# Minibinder design against NADPH-dependent 7-cyano-7-deazaguanine reductase

The target was NADPH-dependent 7-cyano-7-deazaguanine reductase from Bacteria candidate phyla.

Target sequence: MSDTTFKQYEENEDYKERSASEIRSEIKKEAPLLSFEFQEQGEGEHWVTIASPEFTAICPFSNWPDFGSVEIQYVPNKKCLELKSFKIYINSYRNVKVFHETVTEIIFADFLEAVEPKKAKIVVDMNVRGNIKTICKKYYNCLDTSN

Starting binder: GISYEIEIYFFLGGYTIYMKVNKPFTIEELRMAFKHPEIKKDKEKLAEEFNEKMKKLKEEGASEEEKEKEKNKFKRGIKKLLEKYRKILKEENQ

Predicted starting complex, target first:
Amino acid sequence: MSDTTFKQYEENEDYKERSASEIRSEIKKEAPLLSFEFQEQGEGEHWVTIASPEFTAICPFSNWPDFGSVEIQYVPNKKCLELKSFKIYINSYRNVKVFHETVTEIIFADFLEAVEPKKAKIVVDMNVRGNIKTICKKYYNCLDTSN
Amino acid sequence: GISYEIEIYFFLGGYTIYMKVNKPFTIEELRMAFKHPEIKKDKEKLAEEFNEKMKKLKEEGASEEEKEKEKNKFKRGIKKLLEKYRKILKEENQ
Repeated sequence: MSDTTFKQYEENEDYKERSASEIRSEIKKEAPLLSFEFQEQGEGEHWVTIASPEFTAICPFSNWPDFGSVEIQYVPNKKCLELKSFKIYINSYRNVKVFHETVTEIIFADFLEAVEPKKAKIVVDMNVRGNIKTICKKYYNCLDTSN
Repeated sequence: GISYEIEIYFFLGGYTIYMKVNKPFTIEELRMAFKHPEIKKDKEKLAEEFNEKMKKLKEEGASEEEKEKEKNKFKRGIKKLLEKYRKILKEENQ
């Protein structure tokens, strides 16, 4: 009797929400974002748009799936995002319990690490829930560093 | 550097109410506030008042400007509810 079912009912102690760093670490093991080298083409800023219209994660409060989309627009520096890895990476969130603001932070941080762009914008556009719709956005500009 | 913004849409009485926010106003905080017993009751009253006023304005053929004023009143009400929630949390944590 090593596997007792009583542990399954101690929700507060056995079902702690994972931290952002724990989520990122686990995703990196299974579905890392990849990039490839990019050579600059001509003058001006060249914006690249990548999107996944079918994004799913789990609401930590309700345990129901949240549905939405993820779009990233960026100006490459020396690397571009490898699209097959992006698809796999985005799909890896389907069973992850995470808030909309947190998942936006995580995805954008992982993208910035992998691609190191000059500029970027992420939009995480989640479907209506409870008569409320939310869209989370983040922006990055390499020239606006604090240090 | 990095900056962010959050766009929120409330769907109420067949109307869409748009709100743009930055920190410290967060989606998590809003959701938690709406579940709190004292805030939930006040939110329901705010929604009822909005619906009744908009129905009257529609029947009177009111301008879009008049309807927008009511949407702005609803948004101010939501912000006040969030402030009330924050005060409750401070008192509960003392």

All structures and outcomes below were computed, and none was measured experimentally.

## 1. Binder position 28

The first replacement was glutamate 28 to glutamine, in the binder's first helix. Glu28 lay against target Phe99, near the like charge of target Glu101. The predicted hold on the target was looser. Gln28 still touched Phe99, so removing the charge was apparently not enough. Like every variant without a predicted gain, this one was dropped, leaving the starting binder as the best design so far.

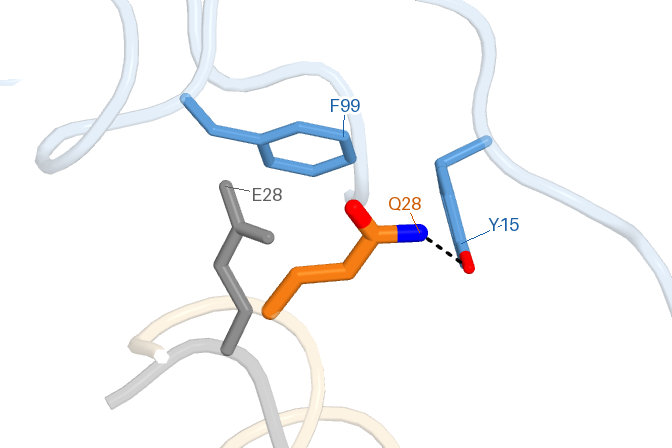
Glutamate 28 to glutamine near target Tyr15 and Phe99, with the old side chain gray, the new one orange and target residues blue. Only one of the repeated predictions is pictured each time, with dashes for its possible hydrogen bonds; the discussion ignores those that don't recur across predictions.

## 2. Binder positions 4, 43 and 86

This variant combined tyrosine 4 to lysine, lysine 43 to phenylalanine and arginine 86 to lysine. Only Tyr4, in the first strand, had a steady contact, with target Lys138. Predicted affinity decreased. No reliable pose emerged; placing one lysine beside another may have contributed.

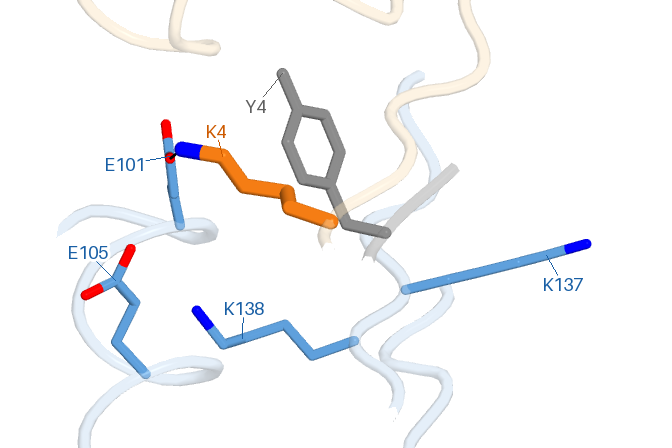
Tyrosine 4 to lysine near target Lys137 and Lys138.

## 3. Binder positions 8, 9 and 27

The replacements were isoleucine 8 to tryptophan, tyrosine 9 to leucine and isoleucine 27 to threonine. Ile8 grazed target Ile132 and Lys133, Tyr9 paired its backbone with Lys133 and touched Ile135, and Ile27 met target Glu101 and Thr134. Computed binding strength shrank. The binder's placement became uncertain, and no single replacement could be blamed.

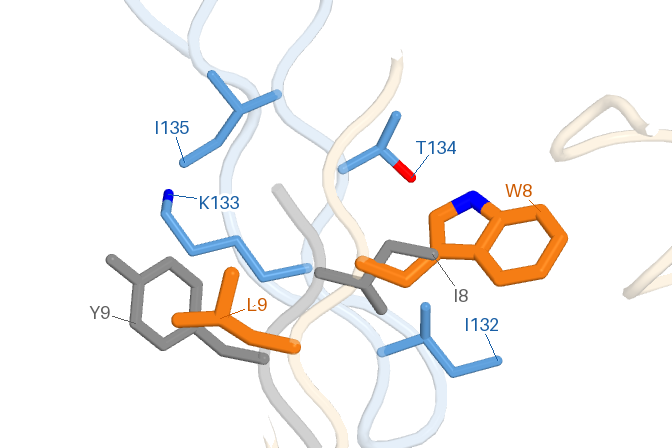
Tyrosine 9 to leucine and isoleucine 8 to tryptophan beside target Ile132 through Ile135.

## 4. Binder position 4

Tyrosine 4 to glutamate replaced the ring resting on target Lys138. The modeled complex was greatly destabilized and had no dependable pose. Since neither charge tried here helped, the ring's packing along the lysine's hydrocarbon stem probably mattered more than a possible salt bridge.

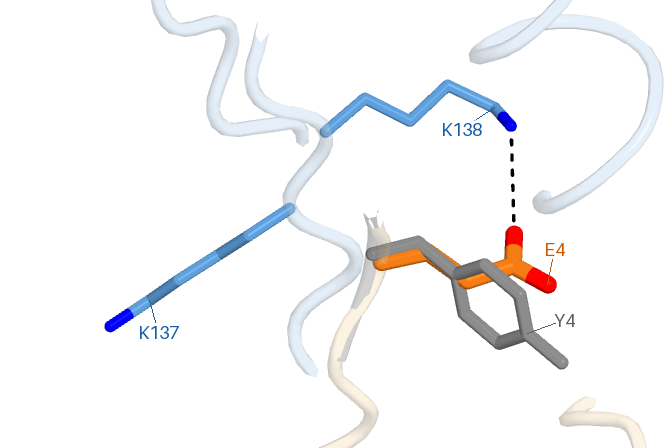
Tyrosine 4 to glutamate near target Lys137 and Lys138.

## 5. Binder positions 6, 8 and 11

This variant carried isoleucine 6 to valine, isoleucine 8 to valine and phenylalanine 11 to leucine. Ile6 touched target Glu101, Ile8 brushed target Ile132 and Lys133, and Phe11 lay on target Val128 and Lys133. Relative to the best design so far, it was predicted to bind far worse. Its pose was unresolved, perhaps because three smaller side chains left the strand underpacked.

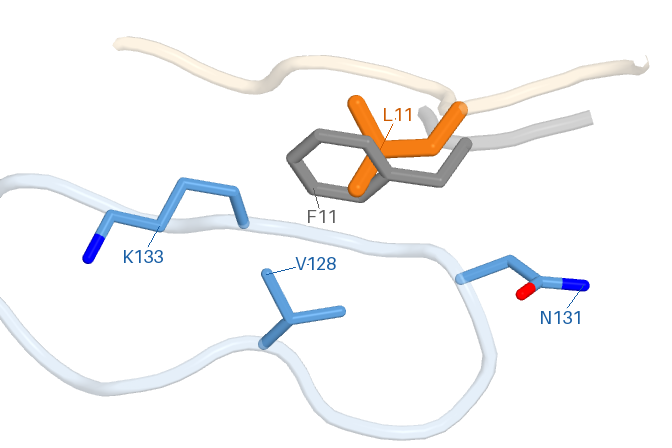
Phenylalanine 11 to leucine near target Val128, Asn131 and Lys133.

## 6. Binder positions 2, 5 and 31

The binder was altered by isoleucine 2 to histidine, glutamate 5 to leucine and arginine 31 to glutamine. Ile2 touched target Tyr140, Glu5 engaged target Lys137 and Tyr139, and Arg31 sat near the like-charged target Arg129. The predicted grip loosened. No clear arrangement emerged, though lost packing at position 2 or the lost side-chain hydrogen bond at position 5 could have contributed.

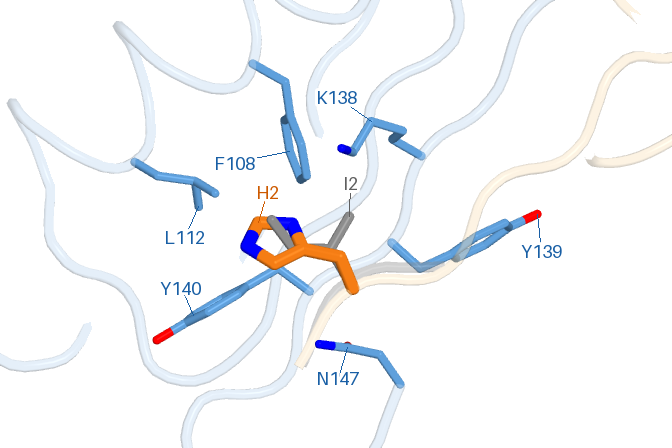
Isoleucine 2 to histidine near target Phe108, Leu112 and Tyr140.

## 7. Binder positions 7, 28 and 31

The replacements were glutamate 7 to leucine, glutamate 28 to phenylalanine and arginine 31 to lysine. Glu7 formed a salt bridge with target Lys137, while Glu28 and Arg31 lay near target Glu101 and Arg129, respectively. The computed hold was much looser, with no trustworthy pose. Losing the salt bridge was a plausible cause, although it was not isolated.

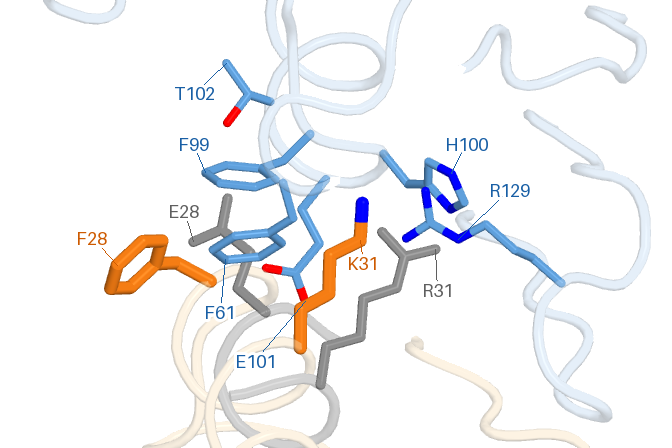
Glutamate 28 to phenylalanine and arginine 31 to lysine near target Phe61, Phe99, Glu101 and Arg129.

## 8. Binder position 28

Glutamate 28 to tyrosine replaced the acid beside target Phe99 and Glu101. Predicted affinity increased, and this became the best design so far. Tyr28 contacted both target Phe61 and Phe99, its backbone hydrogen-bonded to Glu101, and binder Arg31 now reached Phe61. Glutamine had also removed the charge, so the gain probably came from fuller packing on this aromatic patch.

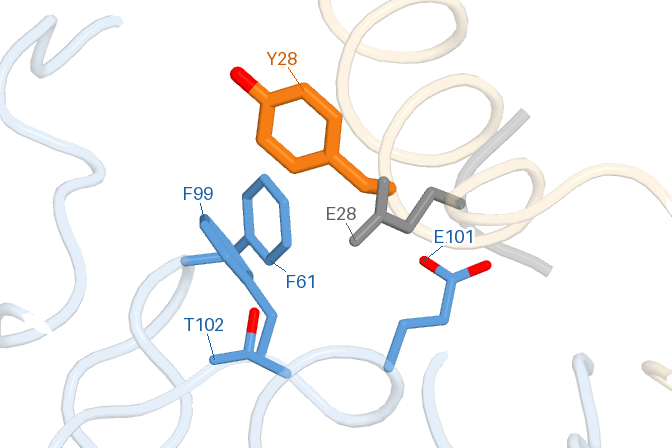
Glutamate 28 to tyrosine near target Phe61, Phe99 and Glu101.

## 9. Binder positions 25, 28 and 44

This variant combined phenylalanine 25 to tyrosine, tyrosine 28 to valine and glutamate 44 to aspartate. Phe25, in a loop, touched target Glu101 and bonded to it through the backbone. Tyr28 covered target Phe61 and Phe99, and Glu44 had no lasting contact. Predicted binding strength shrank sharply. Tyr25 lost steady contact, Val28 kept only Phe99, and binder residues 25, 26 and 28 all lost their backbone bonds to Glu101. That loss may have explained the decline, but its cause was unclear.

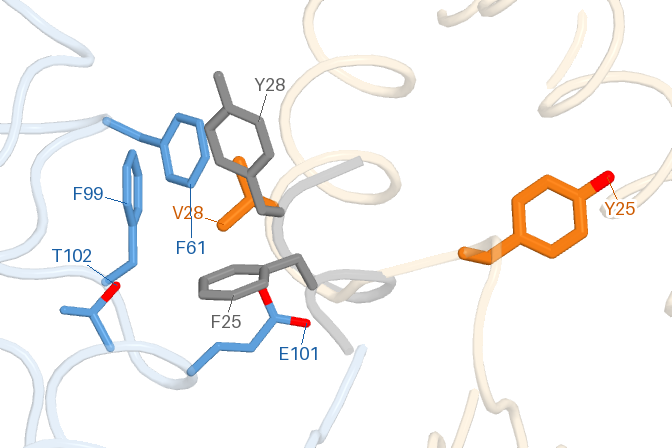
Tyrosine 28 to valine and phenylalanine 25 to tyrosine near target Phe61, Phe99 and Glu101.

## 10. Binder positions 10, 26 and 31

The replacements were phenylalanine 10 to valine, threonine 26 to valine and arginine 31 to tyrosine. Phe10 touched target Ile132, Thr26 made a backbone hydrogen bond to target Glu101, and Arg31 leaned on target Phe61. The modeled complex was strongly destabilized. Without a settled pose, the three effects could not be separated.

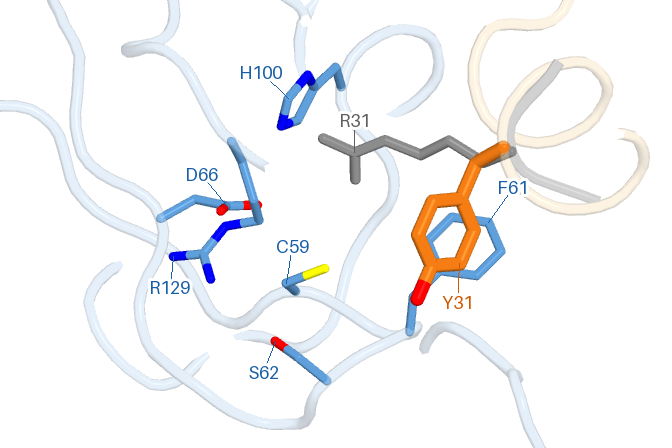
Arginine 31 to tyrosine near target Phe61, His100 and Arg129.

## 11. Binder position 32

Methionine 32 to glutamate replaced a helix residue nestled against target Tyr15 and Phe61. The variant was expected to bind far worse than the best design so far. Glu32 kept only Phe61, and binder Tyr28 lost its backbone bond to target Glu101. A charged group probably suited these rings less than flexible, nonpolar methionine.

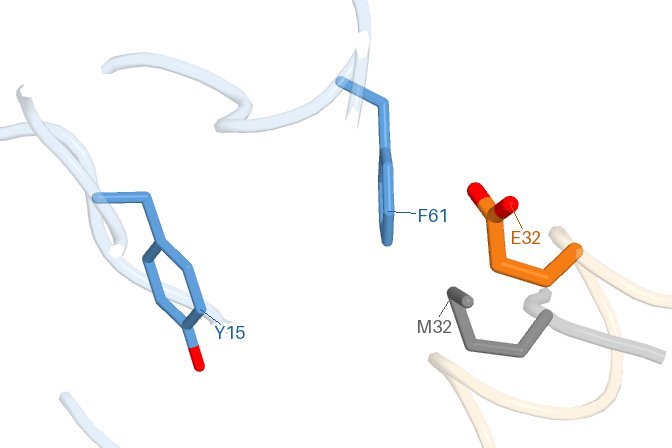
Methionine 32 to glutamate near target Tyr15 and Phe61.

## 12. Binder position 7

Glutamate 7 to arginine reversed the charge of the residue bridged to target Lys137. The predicted grip loosened greatly, and the binder could not be placed reliably. Attraction had probably become repulsion, consistent with the earlier leucine variant, which also lacked this acid.

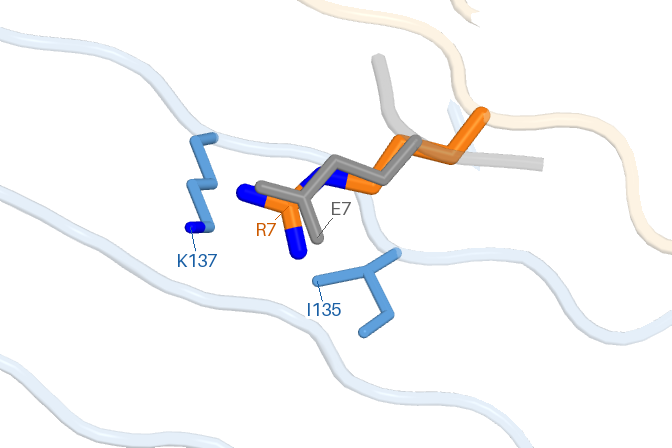
Glutamate 7 to arginine near target Ile135 and Lys137.

## 13. Binder positions 5, 31 and 34

This variant carried glutamate 5 to serine, arginine 31 to lysine and phenylalanine 34 to methionine. Glu5 hydrogen-bonded to target Tyr139, Arg31 touched target Phe61, and Phe34 touched target Ile132. The computed hold was looser. Ser5 kept only its backbone pairing with target Lys137, Lys31 retained Phe61, and Met34 lost Ile132. These losses apparently outweighed a new hydrogen bond from binder Lys35 to target Tyr15.

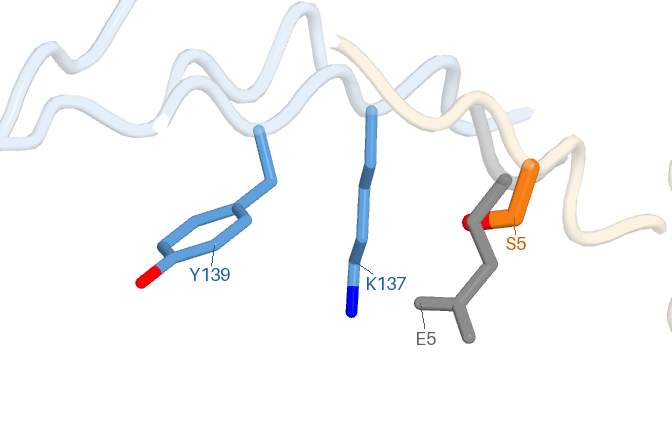
Glutamate 5 to serine near target Lys137 and Tyr139.

## 14. Binder positions 3, 9 and 25

The replacements were serine 3 to alanine, tyrosine 9 to lysine and phenylalanine 25 to leucine. Ser3 paired with the backbone of target Tyr139, Tyr9 lay along target Lys133, and Phe25 met target Glu101. Predicted affinity decreased steeply, with no convincing pose. Losing two packing rings may have contributed.

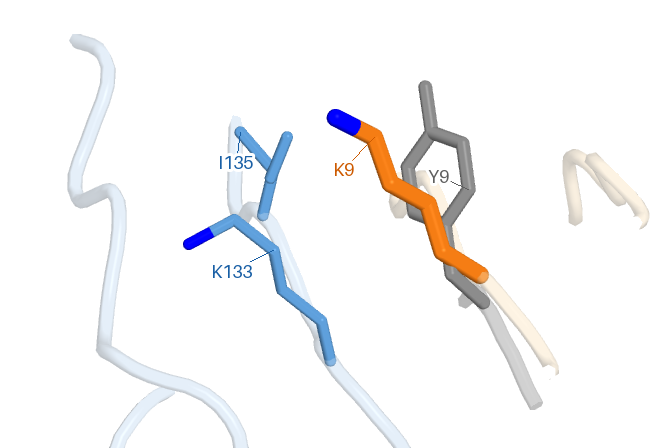
Tyrosine 9 to lysine near target Lys133 and Ile135.

## 15. Binder positions 5, 7 and 31

This variant combined glutamate 5 to aspartate, glutamate 7 to leucine and arginine 31 to glutamate. The old side chains contacted target Tyr139, Lys137 and Phe61, respectively. Modeled binding strength shrank greatly, and the pose was indeterminate. The result again suggested a need for the Glu7 salt bridge, though the other replacements could also have mattered.

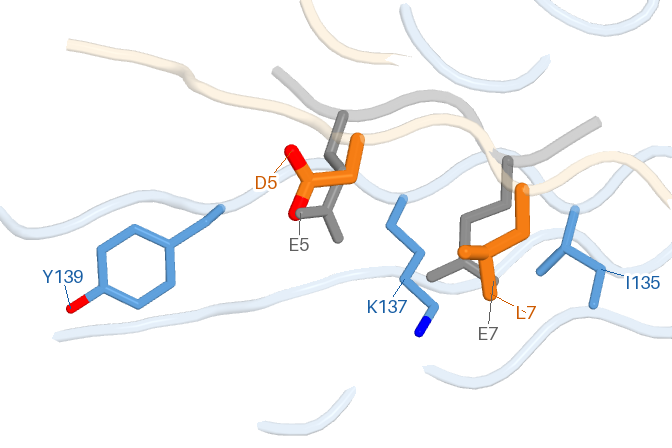
Glutamate 7 to leucine and glutamate 5 to aspartate near target Ile135, Lys137 and Tyr139.

## 16. Binder position 48

Glutamate 48 to glutamine changed a second-helix residue with no persistent target contact. The modeled complex was about as stable as before, and the replacement was not kept. Gln48 also stayed clear of the target, which probably explained the neutral result despite small contact gains elsewhere.

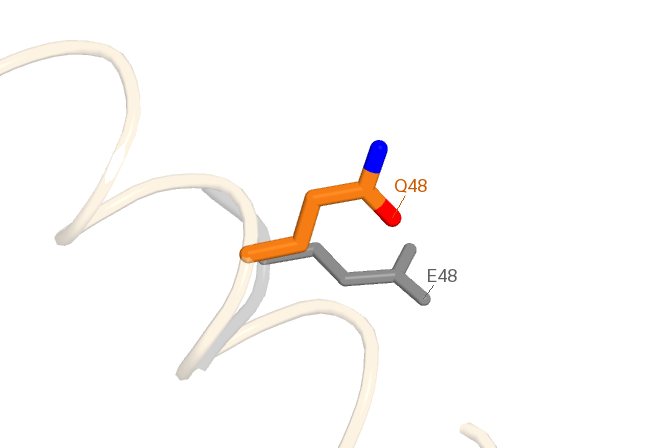
Glutamate 48 to glutamine, with no target residue close enough to be drawn.

## 17. Binder position 11

Phenylalanine 11 to tryptophan enlarged a ring seated against target Val128, Asn131 and Lys133. The variant was predicted to bind far worse than the best design so far and had no well-defined pose. Together with the earlier three-replacement variant carrying leucine here, this suggested a site closely fitted to phenylalanine.

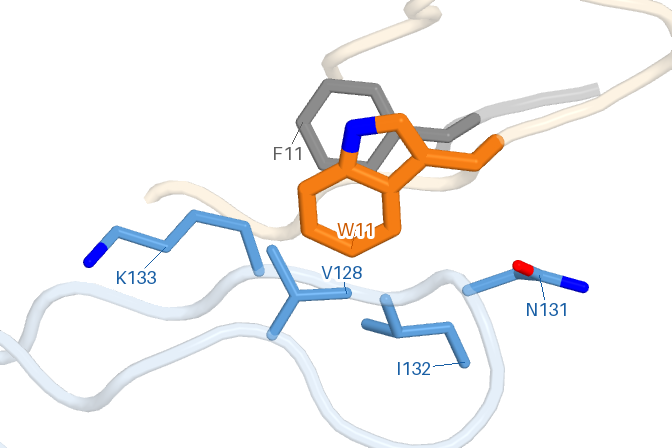
Phenylalanine 11 to tryptophan near target Val128, Asn131 and Lys133.

## 18. Binder positions 25, 28 and 51

The binder was altered by phenylalanine 25 to tyrosine, tyrosine 28 to valine and asparagine 51 to valine. Phe25 touched target Glu101, Tyr28 covered target Phe61 and Phe99, and Asn51 had no steady contact. The predicted grip tightened, and all three replacements were kept.

Tyr25 hydrogen-bonded to target Thr102 and reached target Phe6, Gln8 and Tyr9, while Val28 touched target Tyr9 and Phe99. Both kept their backbone bonds to Glu101. Engaging the target's N-terminal segment may have helped. However, the same pair had fared much worse in variant 9, and neither Asp44 there nor Val51 here made steady target contact, so the contacts did not explain the reversal.

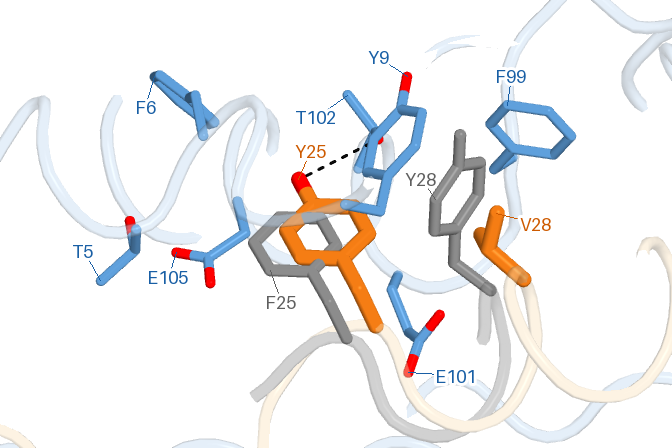
Phenylalanine 25 to tyrosine and tyrosine 28 to valine near target Phe6, Tyr9, Phe99, Glu101 and Thr102.

## Final design

Variant 18 was the best overall, with a confidently modeled interface and far better predicted binding than the start. It differed from the starting binder by Tyr25, Val28 and Val51.

Final binder: GISYEIEIYFFLGGYTIYMKVNKPYTIVELRMAFKHPEIKKDKEKLAEEFVEKMKKLKEEGASEEEKEKEKNKFKRGIKKLLEKYRKILKEENQ

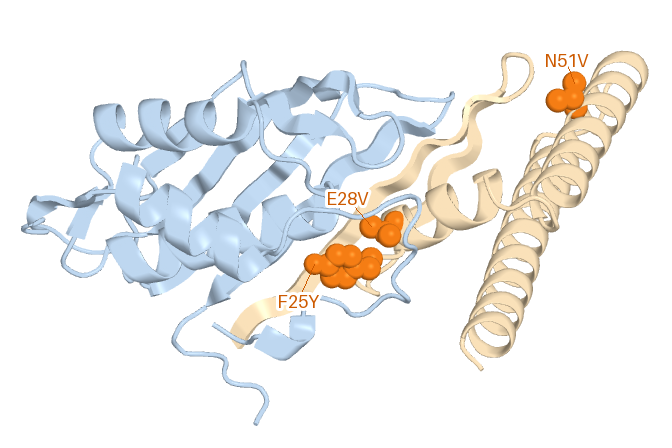
The final complex, with the target pale blue, the binder pale orange and side chains that differ from the start as orange spheres.

## What the predictions favored

The predictions favored a binder strand whose odd positions from 1 to 11 paired with the backbone of target Asn131 through Asn141. Single replacements supported tyrosine at binder position 4, glutamate at 7 and phenylalanine at 11. Combined variants gave weaker support for keeping Glu5, Tyr9, Phe10 and Phe34.

They also favored backbone hydrogen bonds from binder positions 25 to 28 to target Glu101, with largely nonpolar packing on target Phe61 and Phe99. That meant methionine at 32 and either tyrosine at 28 or valine there together with Tyr25 and Val51. They disfavored charge at 4 or 32, loss of the acid at 7, glutamine at 28 and a bulkier ring at 11.